User: The target is UPF0125 protein NB231_01014 from Gammaproteobacteria.

Target sequence: MDHEPDPICVEVAYATADEQIILSMQARSGITVAEAIRRSGIQQRFPEIDLARQKVGIFSRPAELTQRLRHKDRVEIYRPLLADPKEMRRRRAARTGAAGRASSARR

Starting antibody Fv, numbered sequentially along each chain: VH: EVQLVESGGGLMRPGGSLKLSCAASGFTFKNYRMSWVRQTPEKRLEWVAYIFSNGKFAYYADTEKGRFTISRDNAKNTLYLQLSSLKIEDTAMYYCVREAPSYDDQYYWGQGTSVTVSS VL: DIKMTQSPSSMYASLGERVTFTCKASQDIYDFLSWFQQRPGKSPKTLIYRADNLADGVPSRFSGSGSGQDYSLTISSLEYEDMGVYFCLQDYGETDTFGGGTKLELK

Structure prediction before any mutation:
Amino acid sequence: MDHEPDPICVEVAYATADEQIILSMQARSGITVAEAIRRSGIQQRFPEIDLARQKVGIFSRPAELTQRLRHKDRVEIYRPLLADPKEMRRRRAARTGAAGRASSARR
Amino acid sequence: EVQLVESGGGLMRPGGSLKLSCAASGFTFKNYRMSWVRQTPEKRLEWVAYIFSNGKFAYYADTEKGRFTISRDNAKNTLYLQLSSLKIEDTAMYYCVREAPSYDDQYYWGQGTSVTVSS
Amino acid sequence: DIKMTQSPSSMYASLGERVTFTCKASQDIYDFLSWFQQRPGKSPKTLIYRADNLADGVPSRFSGSGSGQDYSLTISSLEYEDMGVYFCLQDYGETDTFGGGTKLELK
């Protein structure tokens, strides 16, 4: 049947302290971030992945689990944030000397 | 330091075949989408093909369909381009390119290998 | 295919002059645009990636800007070593496409 959109290729990446793993897959057009992560096999390889606690991104930018993917998109699963509020305040205070990479949205 | 070294170019007759190689070092080769780009004698740059990091998915420019095959060997850190049914129009400098798969990553170019097709 | 139109095709400029090259896409490419410099007799070298990020080792006189369909590369003060051809590339689509190039020559 020739009534479906062409498939796309996407990647799912996860990095530990020791290695970075990137899994490539072919999927239907419109696959979501969550579906790609589930189908990639990355969670079987790294059972510690918990999408309720870990942020995800596309091309190093935050993304929602429901966001649809495009051809060539790389989903990145970020390691969990530290849960120490004292340390987080210290890290924010120390950031004044580092140039932020985040660009402001135009108004 | 990222290094990409192409080899295998040469003088060919129309209808011939040639296999180009690109030896990669200085980065984790298996984590990157890789491509071949050629520069014509008129100095235009033309994308030829790219291949995803696991080597299973490859995409080609429309003009090269069925004649060229991109492949990779992640154990040897090597990218390949098999050229078949060569035409005079395939005369170019062929570059190995590491693509930029993330927002914070950049393209890297090799030095090129020359392919000349003439009768 | 996404068409990339680069202008001008060639230009002459003096040392110290501010020069700007433009690249227009046939559709929105969402900052998936790179700029390359090719000096005479050399392979291309990356100047800018993702529209406005300076590549490693590239002098700060180079900058990229733009969004949507319209992108620019600027050299704030032209130096002798900046002679060559400049190319843009879009990698948003399934196929990758280059602009036709801008040849920069000194007066």

Expert: All structures and binding effects here come from computed models of the complex, not from measurements.

User: What does the first step, heavy F52L, do?

Expert: Heavy Phe52 rests against target Cys9, Glu11, His71 and Lys72. The predicted effect is strongly negative. No reliable binding pose emerges, perhaps because leucine cannot cover this patch as a flat ring does.

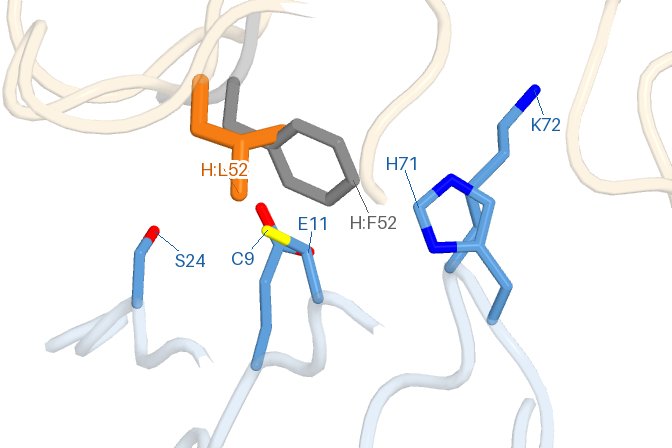
Heavy F52L, with the old side chain gray, the new one orange, and target Cys9, Glu11, Ser24, His71 and Lys72 blue. These views use one predicted model apiece and draw its polar contacts as dashes; the text follows the consensus of the predictions, so the two can differ.

User: What about heavy N31G+Y103E?

Expert: Heavy Asn31 touches target Ile22 and makes a backbone hydrogen bond to Arg74, while heavy Tyr103 lies against target Phe59 and Arg61, hydrogen-bonding to the latter. Predicted affinity is much lower. The binder shifts, glycine keeps only the backbone bond, and glutamate finds no lasting partner. Lost packing may explain it, though neither swap can be blamed alone.

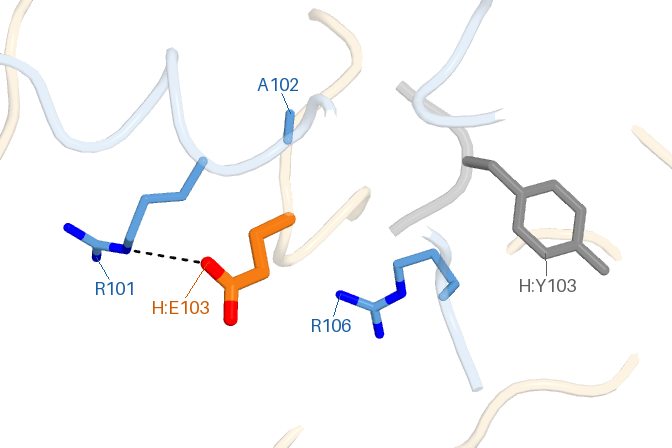
Heavy Y103E, with the old binder overlaid on the new pose, and target Arg101, Ala102 and Arg106.

User: And heavy S53E+F57N?

Expert: Heavy Ser53 hydrogen-bonds to target Glu11 and Ser24, and heavy Phe57 covers target Cys9, Ser24, Met25 and Gln26. Predicted affinity is about the same, so the starting design remains the reference. In a shifted pose, the asparagine touches only Cys9, and the glutamate pairs with target Arg74 but sits against the like-charged Glu11. Heavy Arg33 gains a salt bridge to Glu11. Gains and losses plausibly cancel.

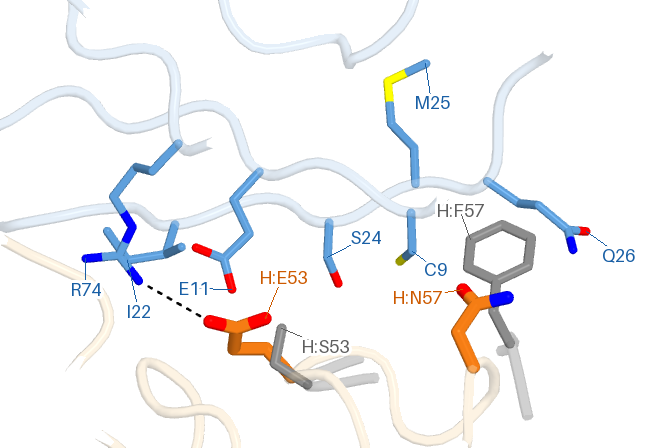
Heavy S53E+F57N with target Cys9, Glu11, Ser24, Gln26 and Arg74.

User: How does heavy A100D fare?

Expert: Heavy Ala100 has no consistent contact with the target. The swap is predicted to impair binding severely. With no trustworthy pose, contacts cannot explain this; the loop may tolerate a charge poorly here.

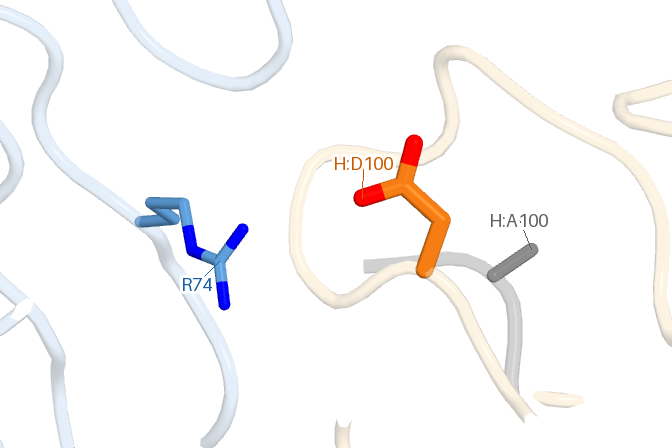
Heavy A100D overlaid on the earlier pose, with target Arg74.

User: What happens with heavy F52G?

Expert: This removes the ring lying on target Cys9, Glu11, His71 and Lys72. It is expected to hurt badly. The complex is left uncertain, probably because glycine offers nothing to fill that space.

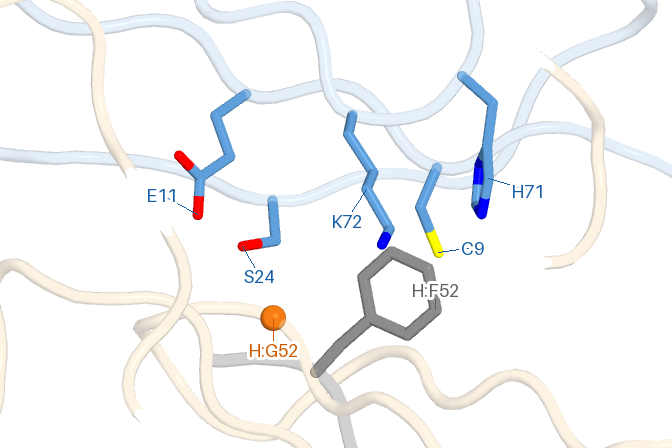
Heavy F52G with target Cys9, Glu11, His71 and Lys72.

User: And heavy Y50H?

Expert: Heavy Tyr50 hydrogen-bonds to target His71 and leans on Lys72. Predicted affinity is far lower, with no dependable pose. Histidine may be too short to make both contacts.

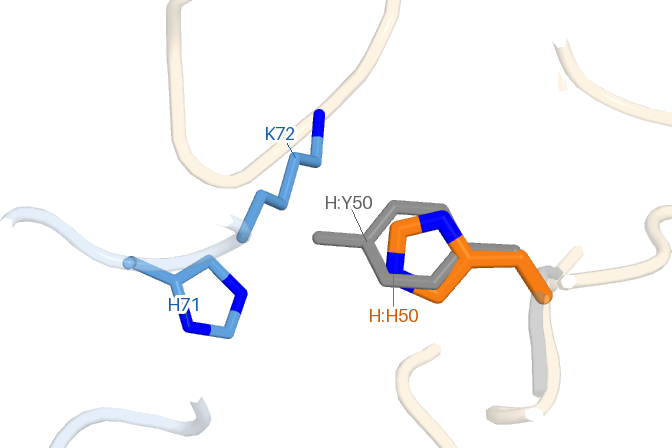
Heavy Y50H overlaid on the earlier pose, with target His71 and Lys72.

User: What does heavy Y59F change?

Expert: Heavy Tyr59 sits against target Cys9 and His71. The predicted effect is neutral, and the reference stands. Phenylalanine keeps both contacts despite a shift in pose, suggesting that the hydroxyl adds little.

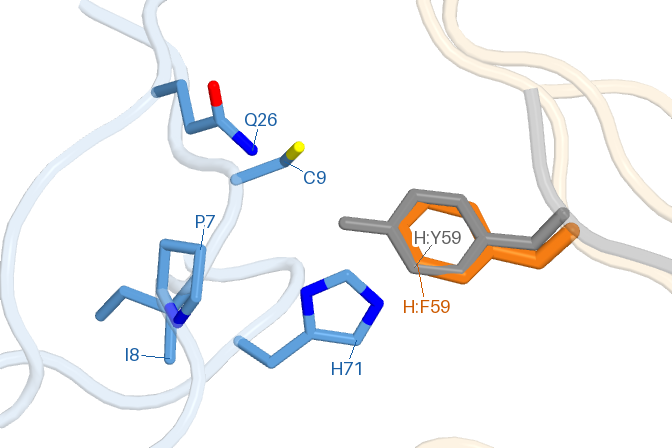
Heavy Y59F with target Pro7, Ile8, Cys9, Gln26 and His71.

User: What about heavy Y32L+P101E?

Expert: Heavy Tyr32 has no stable target contact, and heavy Pro101 rests on target Arg74. The pair is predicted to improve binding and becomes the reference. Both new residues only graze Arg74, with the glutamate also brushing target Phe59. As the pose shifts, heavy Asp104 gains a salt bridge to target Arg61, and heavy Ser53 a backbone hydrogen bond to target Glu11. Heavy Asn54 takes over the hydrogen bond to target Ser24 but stops packing there, and light Phe32 leaves target Phe59. The benefit may come from this resettling, and neither swap can be credited alone.

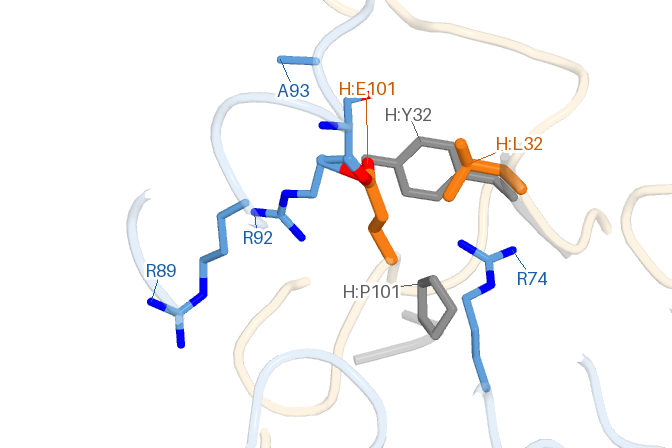
Heavy Y32L+P101E, with the old binder overlaid on the new pose, and target Arg74, Arg89, Arg92 and Ala93.

User: How does heavy Y50P compare with that reference?

Expert: It replaces the tyrosine that engages target His71 and Lys72. The predicted effect is sharply negative, and no convincing pose is found. Proline lacks both the aromatic ring and the hydroxyl, and may also distort the backbone.

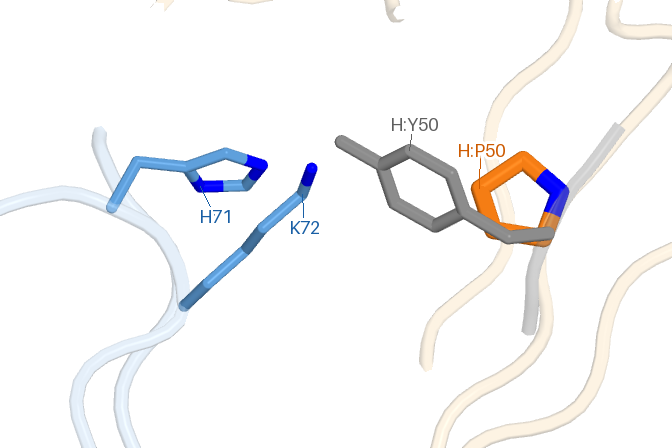
Heavy Y50P overlaid on the earlier pose, with target His71 and Lys72.

User: And light Y92W?

Expert: Light Tyr92 lies against target Arg70 and makes a backbone hydrogen bond to it. Predicted affinity is lower. Tryptophan retains both interactions, so the contacts do not account for the drop.

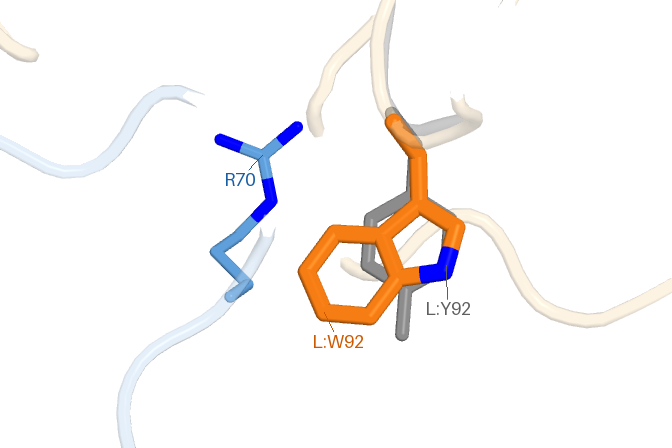
Light Y92W with target Arg70.

User: What does heavy F57D do?

Expert: Heavy Phe57 spans target Cys9, Ser24, Met25 and Gln26, all in strands. The swap is expected to hurt greatly, and it yields no reliable pose. Since the similarly sized asparagine is tolerated alongside heavy S53E, either burying a charge here is costly or that partner swap offsets the missing ring.

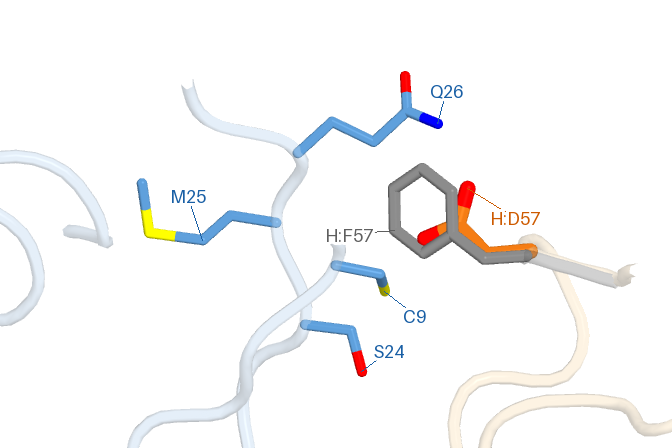
Heavy F57D overlaid on the earlier pose, with target Cys9, Ser24, Met25 and Gln26.

User: What about heavy F52Y?

Expert: This adds a hydroxyl to the ring among target Cys9, Glu11, His71 and Lys72. Predicted affinity is far lower, and the pose is uncertain. Taken with leucine and glycine, this suggests a snug site that needs the ring but has no room for more.

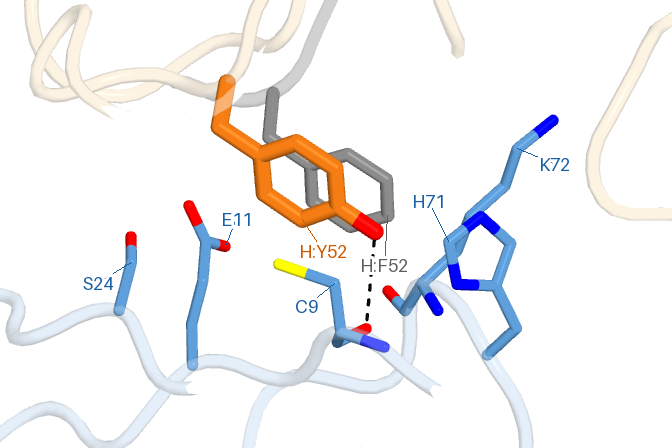
Heavy F52Y with target Cys9, Glu11, His71 and Lys72.

User: And heavy N54D?

Expert: In the reference, heavy Asn54 hydrogen-bonds to target Ser24. The predicted effect is positive, and the swap is carried forward. Aspartate keeps that bond, adds one to the Ser24 backbone, and nestles against target Leu23 and Ser24. Heavy Lys30 also gains a hydrogen bond to the backbone of target Gln20. With two accepting oxygens, the carboxylate probably suits this strand better.

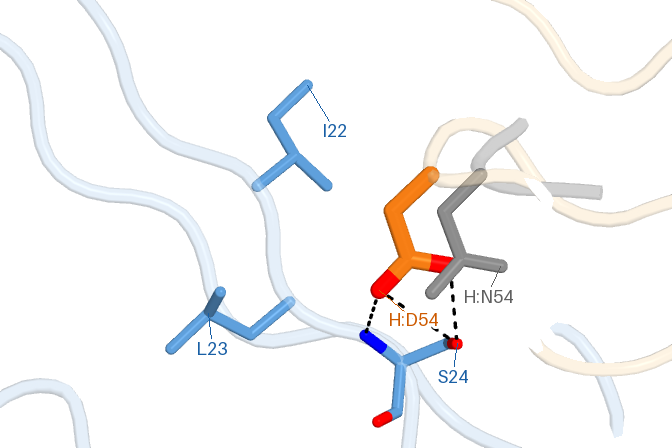
Heavy N54D with target Ile22, Leu23 and Ser24.

User: How does light E94K fare?

Expert: Light Glu94 sits near target Asp6, another negative charge. This step is expected to help and gives the new reference. Lysine hydrogen-bonds to the backbone of target Asp6 and Pro7 and lies along Ile8 and His71. It likely relieves repulsion while reaching backbone carbonyls with its amino group.

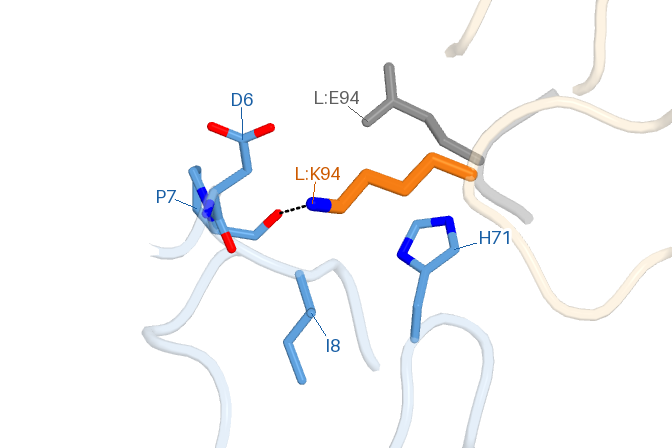
Light E94K with target Asp6, Pro7, Ile8 and His71.

User: What happens with heavy A100P?

Expert: Heavy Ala100 still has no lasting target contact. Predicted affinity is essentially unchanged, so the reference stays. Proline finds no partner either; light Tyr92 gains packing against target Arg70, while light Asp91 loses its backbone hydrogen bond to target Lys72. The contrast with aspartate fits a preference for an uncharged residue here.

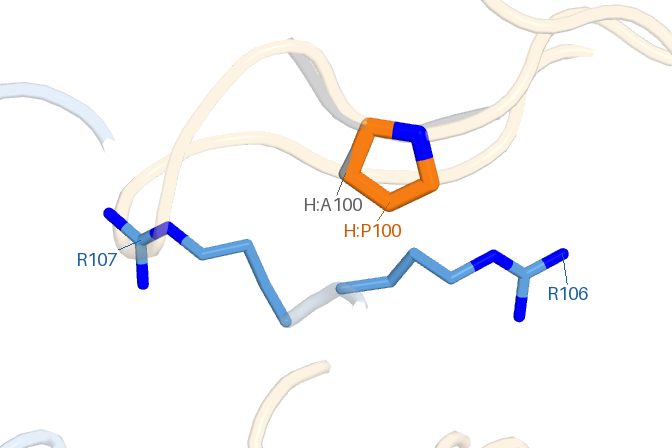
Heavy A100P, with the old binder overlaid on the new pose, and target Arg106 and Arg107.

User: Which design comes out best?

Expert: It carries heavy Y32L+P101E+N54D and light E94K. Its predicted affinity is much higher than at the start, and its interface is modelled with confidence.

Final sequence: VH: EVQLVESGGGLMRPGGSLKLSCAASGFTFKNLRMSWVRQTPEKRLEWVAYIFSDGKFAYYADTEKGRFTISRDNAKNTLYLQLSSLKIEDTAMYYCVREAESYDDQYYWGQGTSVTVSS VL: DIKMTQSPSSMYASLGERVTFTCKASQDIYDFLSWFQQRPGKSPKTLIYRADNLADGVPSRFSGSGSGQDYSLTISSLEYEDMGVYFCLQDYGKTDTFGGGTKLELK

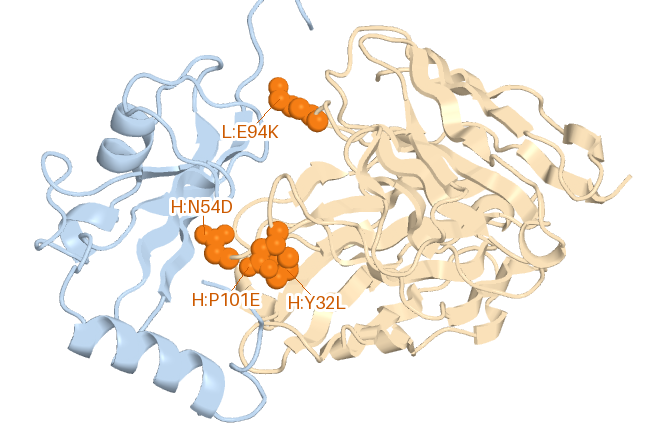
The whole final complex, with the target pale blue, the binder pale orange and the changed side chains as orange spheres.

User: What does this target want from a binder?

Expert: The predictions favor an aromatic core over target Cys9, His71 and Lys72: heavy Phe52 and Tyr50, flanked by heavy Phe57 and either tyrosine or phenylalanine at heavy 59. Heavy Tyr103 adds packing against target Phe59 and Arg61.

Around that core, they favor well-placed charges: heavy Asp54 at target Ser24, light Lys94 by target Asp6, and salt bridges from heavy Asp104 to target Arg61 and from light Asp96 to target Lys72. Heavy Leu32 and Glu101 are supported only as a pair.

They disfavor replacing heavy Phe52 or Tyr50, aspartate at heavy 57 or 100, tryptophan at light 92, and the combination heavy N31G+Y103E.